# Design review: a minibinder for RNA polymerase factor sigma-70

The binder covered a largely helical surface of RNA polymerase factor sigma-70 from Eubacteriales, where aliphatic and aromatic side chains lay among charged residues and short loops. The starting design, a 65-residue minibinder, met this surface with two helices and an N-terminal loop.

Target sequence: MEDKDIIALYWERSERAIEETDIKYGKLCRSISMGIVDDRRDSEEVINDSWLAVWNTLPPQWPKLFKAYVCRIVKNLSLKRFTHNHALKRKCVYEQSLEELNDCAGHGAAIDDAVMKEELVKTVSRFLGDLSDNNRDIFLERYWFASSLEEIAERHDISKKTASMRLSRIREQLKKYLRKEGYDL

Starting binder sequence: MKRRPLTSFMLREMPREGAQAEERFREKAEQIENSENPTEEDRRRASLIRIWIEVFRKLYRESQQ

The predicted pose of the binder on its target:
């Protein structure tokens, strides 16, 4: 079916328009979507949302280049889905990493004295300065930049298990260092 | 001795990510501090978050030398 005939079906409010769009462009659109979201379930949801978006915009749109119009919708919704999934993953990792970091200081009294706060900053900074360059990088990636264990493992060419074990060792070293300095008893 | 490019790359090439990280920490601390009935543990966690901000700021400044 020619593109102008498919557009006419949309303007007639015929649900056959969706079927004809999928027949002609579905394989291409799924390839575009999979290249962005890299997940079959997400890709199929993006395709369904794309067909709905075409249905809701034709009318009043009459694209001169229907193929380009459809592909642009698919690409835009795929990028939106990818950005959303990435943001949720980052938030989840951030919450976990922050809890791990705060647990290193234990459950001692509140640190609201400016002098004691300044001394704790100096103490922790000294600990981090004494780490190897590689371990300091892993610590920053995890706790400041909120990288996942998978991301850290890939960047350092180690297993996820090895990355987890290194971070656990660094946390234990920090806890011992802080206890030695009189924190968290 | 300065580290190989990985740390330098992250600090040099990710200044926006560093600013975003600090904002996340600040927002979390403010969320806790502004809660209706913060417990003593809540106040301690918020204070620690602000300490972590200062630690990471200091580490960033030292990496620029």
């Amino acid at each position: 079916m020619e593109d102008k005939d498919i557009i006419a079906l949309y303007w007639e409010r015929s649900e056959r328009a969706i079927e004809e769009t999928d027949i002609k462009y579905g394989k291409l659109c799924r390839s575009i979507s999979m290249g962005i979201v890299d997940d079959r379930r997400d890709s199929e949801e993006v395709i369904n949302d794309s067909w709905l978006a075409v249905w809701n915009t034709l009318p009043p749109q009459w694209p001169k280049l229907f193929k380009a119009y459809v592909c642009r919708i698919v690409k835009n919704l795929s990028l939106k889905r990818f950005t959303h999934n990435h943001a949720l993953k980052r938030k989840c990792v951030y919450e976990q990493s922050l809890e791990e970091l705060n647990d290193c200081a234990g459950h001692g009294a509140a640190i609201d004295d400016a002098v004691m706060k300044e001394e704790l900053v100096k103490t922790v900074s000294r600990f981090l300065g004494d780490l190897s360059d590689n371990n300091r990088d892993i610590f920053l990636e995890r706790y400041w930049f909120a990288s996942s264990l998978e991301e850290i493992a890939e960047r350092h060419d180690i297993s996820k298990k090895t990355a987890s074990m290194r971070l656990s060792r660094i946390r234990e070293q920090l806890k011992k260092y802080l206890r030695k300095e009189g924190y968290d008893l | 001795m300065k580290r190989r490019p990985l740390t330098s790359f992250m600090l040099r090439e990710m200044p926006r990510e560093g600013a975003q990280a600090e904002e996340r920490f600040r927002e979390k601390a403010e969320q806790i501090e502004n809660s209706e009935n913060p417990t003593e543990e809540d106040r301690r966690r918020a204070s620690l978050i602000r300490i972590w901000i200062e630690v990471f700021r200091k580490l960033y400044r030292e990496s620029q030398q």

All structures and binding effects were computed from models of the complex, not measured. Each design was made from, and compared with, the baseline: the best binder up to that point.

## 1. p.Phe25Pro

Carrying p.Phe25Pro, the binder was predicted to attach less firmly. In its first helix, Phe25 had rested against target Tyr94, Leu98 and Trp144, whereas proline reached only Tyr94. Both the lost aromatic surface and proline's tendency to disrupt helices probably contributed.

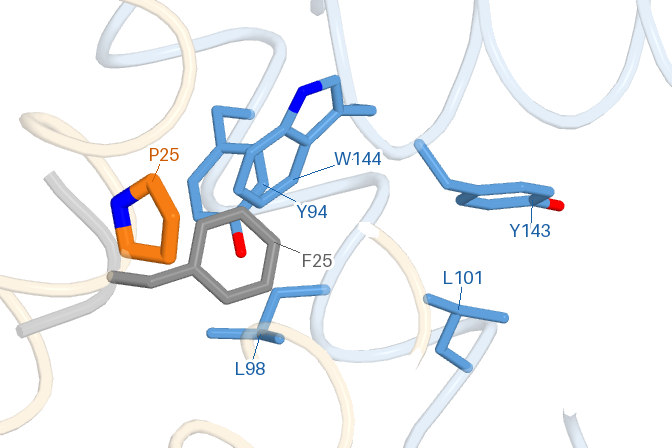
The p.Phe25Pro site, with the old side chain in gray, the new one in orange, and target residues including Tyr94, Leu98 and Trp144 in blue. Only one of the repeated predictions is pictured each time, with dashes for its possible hydrogen bonds; only those that persist from model to model count as bonds in the text.

## 2. p.Ile51Met

The binder bearing p.Ile51Met performed like the baseline in the predictions, and the mutation was not kept. In the second helix, methionine retained isoleucine's contacts with target Leu120 and Val121 but lost Ile111 and Lys117. A flexible hydrophobic chain of similar size seemed an adequate substitute.

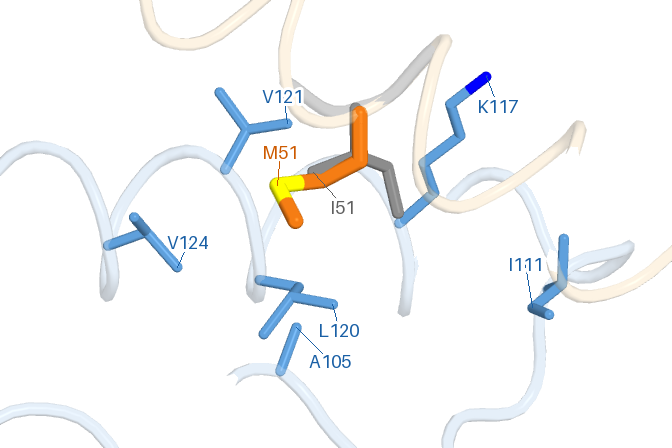
The p.Ile51Met site with target Ile111, Lys117, Leu120 and Val121.

## 3. p.Ala21Val

Compared with the baseline, the binder carrying p.Ala21Val showed a loss of predicted affinity. Alanine in the first helix had touched target Trp144, and valine added Phe145. However, binder Phe25 lost Trp144, and binder Lys28 lost its salt bridge to target Glu95, suggesting that the branched side chain unsettled its neighbors.

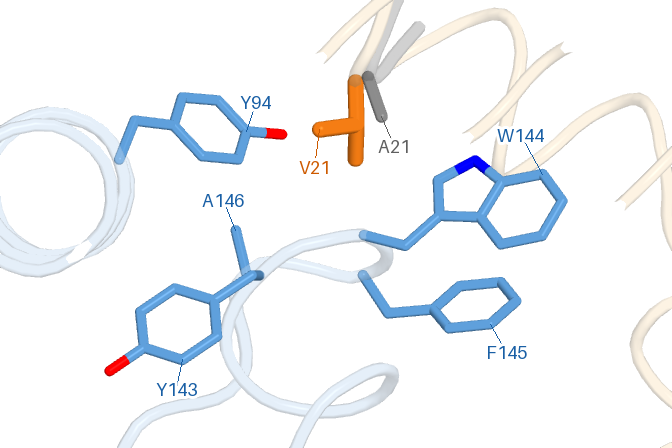
The p.Ala21Val site beside target Trp144 and Phe145.

## 4. p.Leu6Lys

With p.Leu6Lys, the binder was expected to attach about as firmly as before, so the baseline stood. Leucine in the N-terminal loop had leaned on target Arg155, while lysine only grazed target Asp137. Neither interaction appeared to matter much.

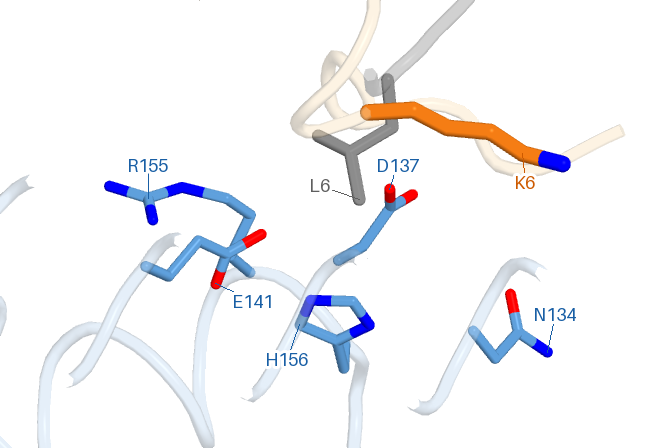
The p.Leu6Lys site near target Asp137 and Arg155.

## 5. p.Lys28Phe

The binder bearing p.Lys28Phe underperformed the baseline in the models. The ring lay against target Lys91, Tyr94, Glu95 and Leu98, but lysine's salt bridge from the first helix to Glu95 was gone, as were hydrogen bonds from binder Arg24 and Ser47. The added packing apparently did not repay these polar losses.

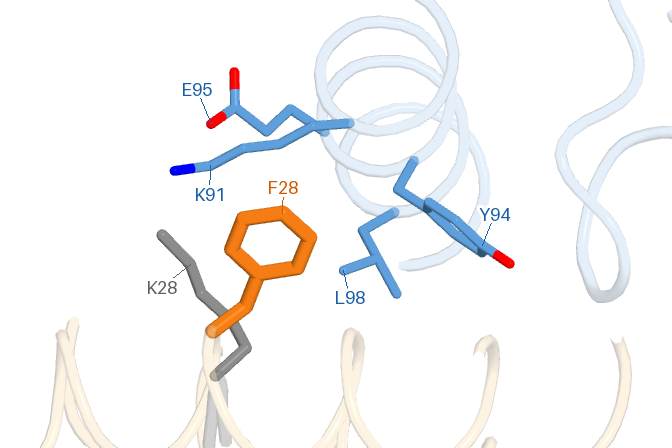
The p.Lys28Phe site with target Lys91, Tyr94, Glu95 and Leu98.

## 6. p.Trp52Val

Relative to the baseline, p.Trp52Val brought a loss of computed affinity. From the second helix, tryptophan had contacted target Leu101 and Val124 and hydrogen-bonded to Asn102. Valine touched only target Trp144 and was probably too short to fill the same space.

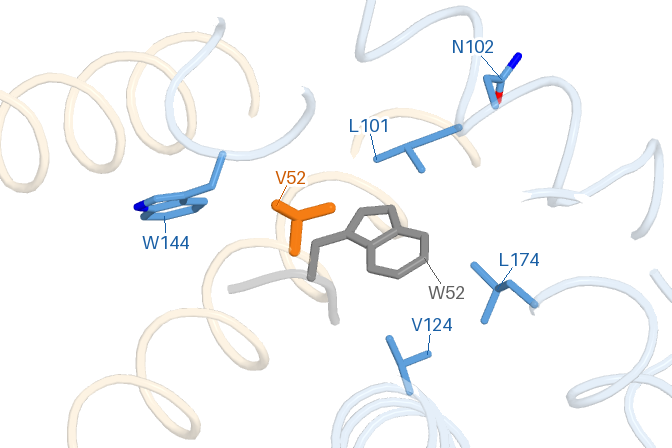
The p.Trp52Val site among target Leu101, Asn102, Val124 and Trp144.

## 7. p.Leu48Gly

Carrying p.Leu48Gly, the binder was predicted to hold with roughly equal firmness, and leucine stayed. That second-helix leucine had met target Asn102, Ala105 and Ile111, whereas glycine made no lasting contact. New packing by binder Trp52 on target Phe139 and Leu174, and by binder Leu59 on target Leu128, may have compensated.

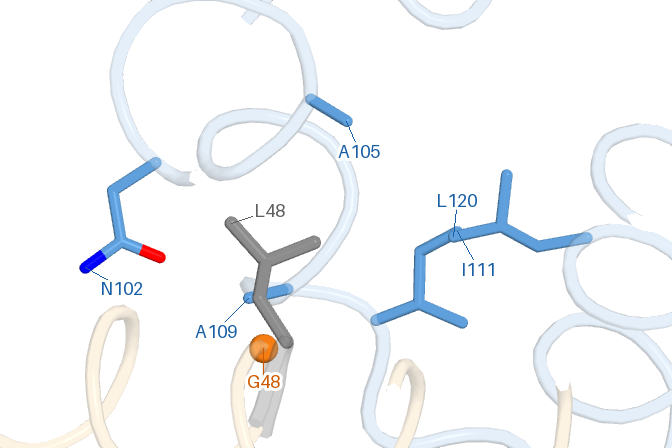
The p.Leu48Gly site with target Asn102, Ala105 and Ile111.

## 8. p.Ile49Arg

The binder bearing p.Ile49Arg fell short of the baseline in predicted binding. Arginine preserved this second-helix position's contact with target Leu98 and added a hydrogen bond to Tyr94, while binder Ser47 lost its bond to the backbone of target Ile111. Placing a charge against a hydrophobic patch may have cost more than the new bond supplied.

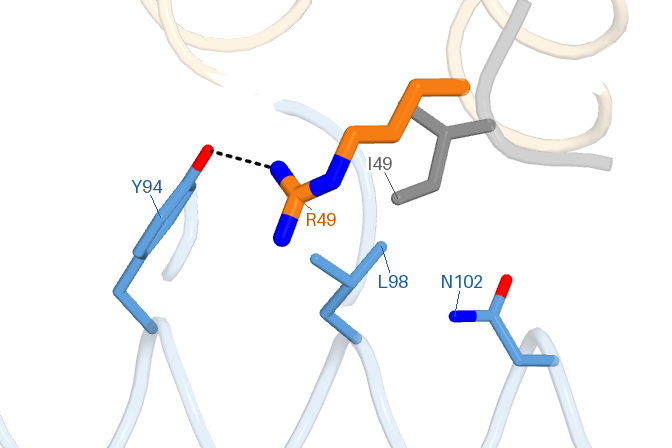
The p.Ile49Arg site beside target Tyr94, Leu98 and Asn102.

## 9. p.Val55Arg

Against the baseline, the binder carrying p.Val55Arg showed a large loss of predicted affinity. Valine in the second helix had nestled against target Val121 and Val124. The variant could not be placed reliably on the target, plausibly because this nonpolar spot could not accommodate a long, charged side chain.

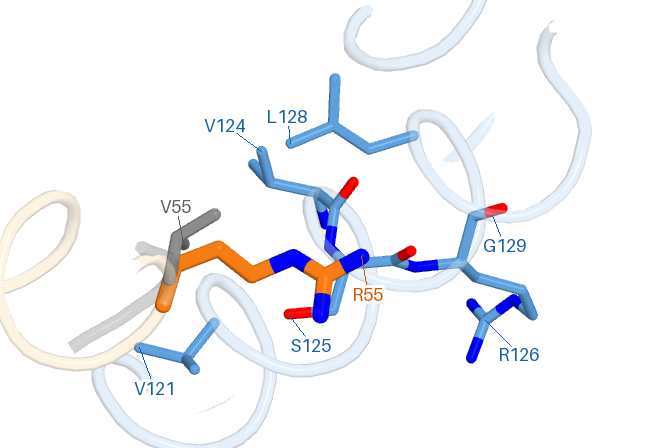
The p.Val55Arg variant laid onto the baseline's pose, with target Val121, Val124 and Leu128.

## 10. p.Glu17Gln

With p.Glu17Gln, the modelled attachment was about as firm as before, and the mutation was not adopted. Both side chains reached from the first helix to target Phe145, so the negative charge seemed dispensable.

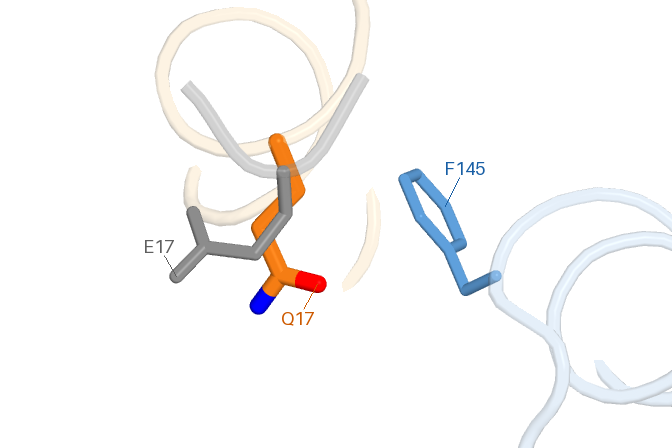
The p.Glu17Gln site next to target Phe145.

## 11. p.Ile51Trp

The binder bearing p.Ile51Trp was predicted to underperform the baseline by a wide margin. Tryptophan exchanged target Ile111 for Val124 and hydrogen-bonded to the Lys117 backbone. Farther away, binder Thr7 and Leu59 lost packing on target Asp137 and Arg136, respectively. Since methionine had been tolerated, the rigid bulk of the ring may have shifted the binder.

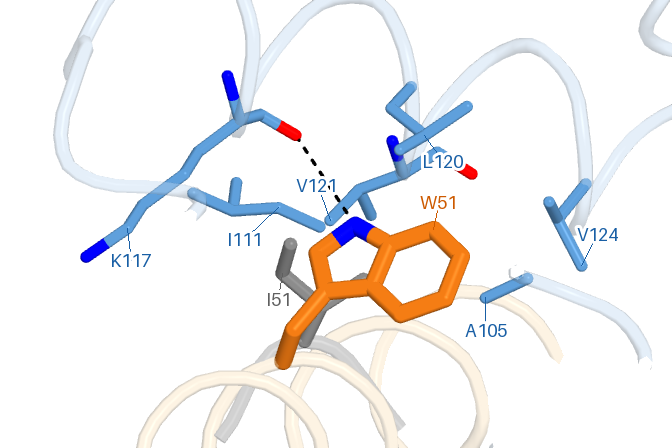
The p.Ile51Trp site with target Ile111, Lys117, Leu120, Val121 and Val124.

## 12. p.Thr7Ser

Compared with the baseline, p.Thr7Ser left computed affinity essentially unchanged and was not retained. Threonine in the binder's loop had hydrogen-bonded to target Asp137; serine bonded to that residue's backbone and also touched Glu141. Either small hydroxyl side chain appeared to serve.

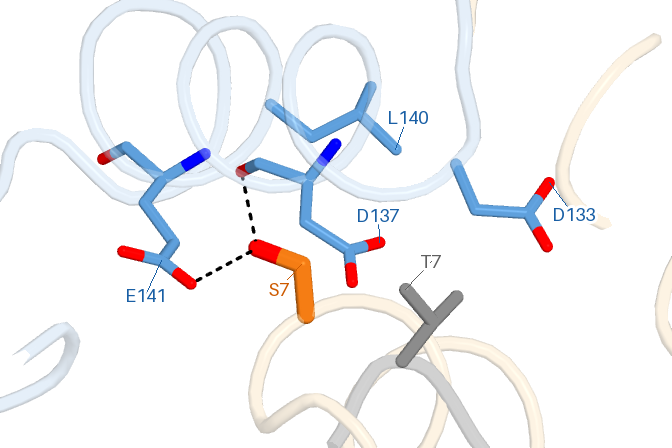
The p.Thr7Ser site near target Asp137 and Glu141.

## 13. p.Phe56Asn

Carrying p.Phe56Asn, the binder was predicted to attach more firmly, and it became the baseline. Phenylalanine in the second helix had covered target Phe139, Leu140, Tyr143 and Trp144, of which asparagine kept only Trp144. Meanwhile, binder Trp52 left target Asn102 and Val124 and gained Leu128, Phe139 and Leu140. The smaller residue probably let the tryptophan settle into hydrophobic space that phenylalanine had occupied.

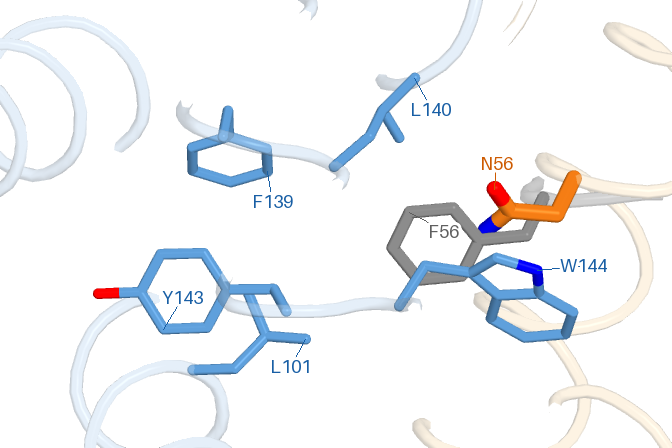
The p.Phe56Asn site among target Phe139, Leu140, Tyr143 and Trp144.

## 14. p.Leu48Ser

The binder bearing p.Leu48Ser fell far below the new baseline in the predictions. Leucine had rested on target Ala105 and Ile111, and with serine no dependable binding arrangement emerged. Glycine's earlier tolerance argued against loss of bulk as the sole cause. Either p.Phe56Asn had made this contact more important or a hydroxyl suited the patch poorly; the designs did not separate these possibilities.

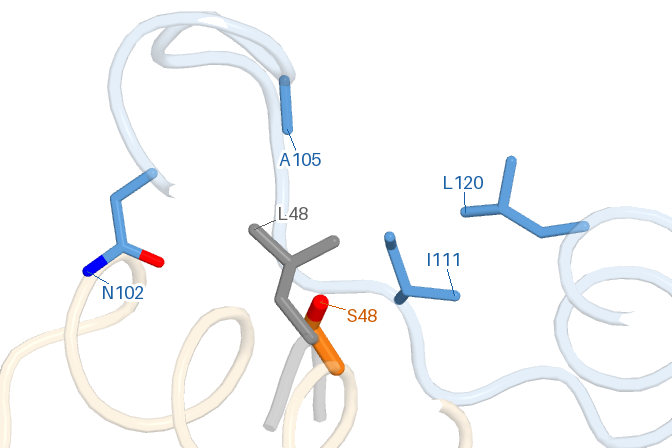
The p.Leu48Ser variant laid onto the baseline's pose, with target Asn102, Ala105, Ile111 and Leu120.

## 15. p.Trp52Phe

Relative to the baseline, the binder carrying p.Trp52Phe showed a steep loss of modelled affinity. Phenylalanine kept target Leu101, Phe139, Tyr143 and Trp144 but lost Leu128, Leu140 and the hydrogen bond to the Tyr143 backbone. The site seemed to need the indole's reach, its NH donor, or both.

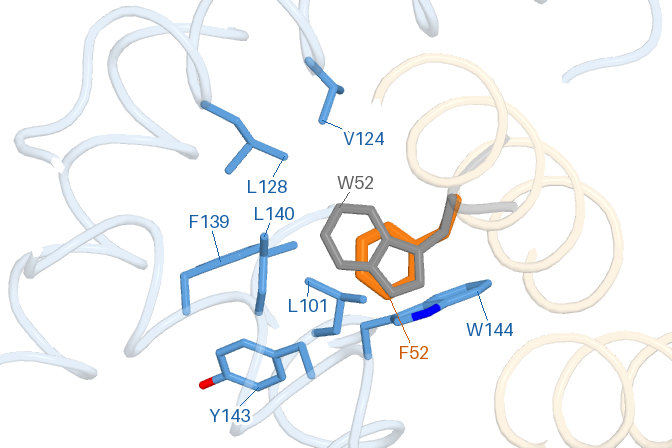
The p.Trp52Phe site with target Leu101, Leu128, Phe139, Leu140 and Tyr143.

## 16. p.Glu13Arg

With p.Glu13Arg, the binder was expected to hold more firmly, and the mutation joined p.Phe56Asn in the baseline. Glutamate in the first helix had lacked a stable partner, whereas arginine lay against target Phe145. Binder Pro5, Thr7 and Met10 also gained contacts with target Arg136, Asp133 and Asp137, respectively. These additions may have outweighed the repulsion expected from nearby target Arg155.

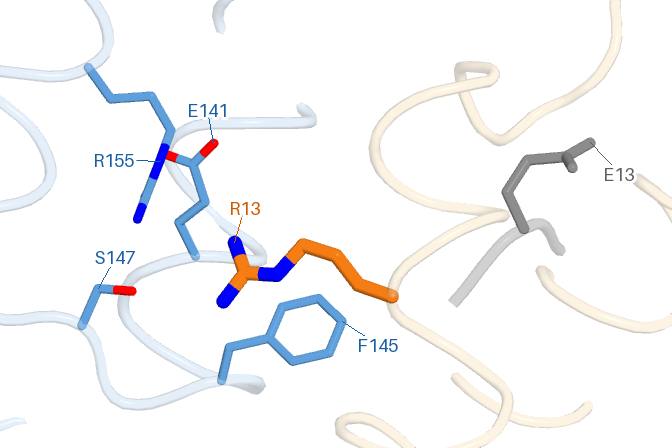
The p.Glu13Arg site, with the previous binder laid onto the new pose beside target Glu141, Phe145 and Arg155.

## 17. p.Leu48Ser

The binder bearing p.Leu48Ser, now alongside Arg13, greatly underperformed the baseline in predicted binding. Leucine had still contacted target Ala105 and Ile111, and the serine variant again had no reliable placement. The added N-terminal contacts apparently could not offset the mutation.

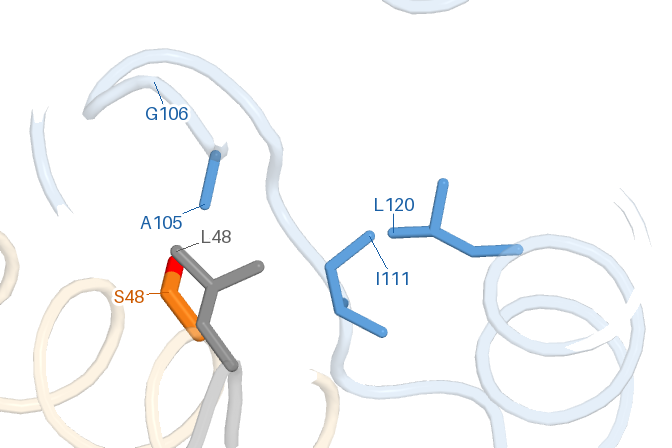
The p.Leu48Ser site with target Ala105, Gly106, Ile111 and Leu120.

## The final design

The best binder was design 16, carrying p.Glu13Arg + p.Phe56Asn. It was predicted to bind far better than the starting design, and its interface was modelled with confidence.

Final binder sequence: MKRRPLTSFMLRRMPREGAQAEERFREKAEQIENSENPTEEDRRRASLIRIWIEVNRKLYRESQQ

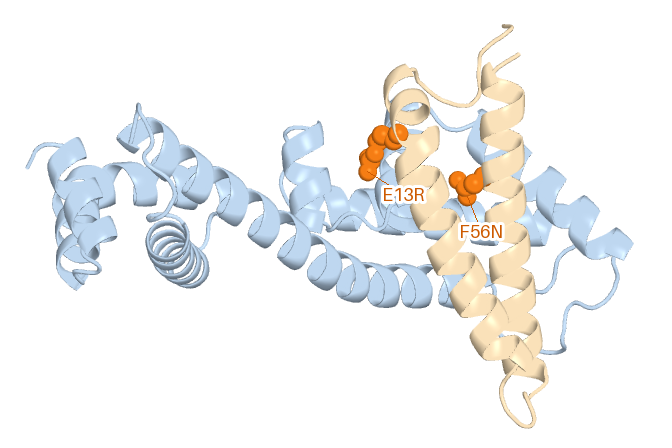
The final complex, with the target in pale blue, the binder in pale orange, and the side chains of p.Glu13Arg + p.Phe56Asn as orange spheres.

## What the target wanted from a binder

The predictions favored a hydrophobic face on the binder's second helix, centered on Trp52, which reached target Leu101, Leu128, Phe139 and Leu140 and bonded to the Tyr143 backbone. Around it, they favored binder Leu48, Ile49 and Val55, isoleucine or methionine at 51, and asparagine over phenylalanine at 56. On the first helix, they favored small Ala21 and aromatic Phe25 against target Trp144, Arg13 against target Phe145, and lysine over phenylalanine at 28. Binder positions 6, 7 and 17 tolerated the mutations tried.

The models disfavored arginine at binder positions 49 and 55, tryptophan at 51, smaller residues at 52, valine at 21, proline at 25 and, at least alongside Asn56, serine at 48. Extra contacts at the mutated residue were a poor guide to predicted binding unless the rest of the interface was also considered.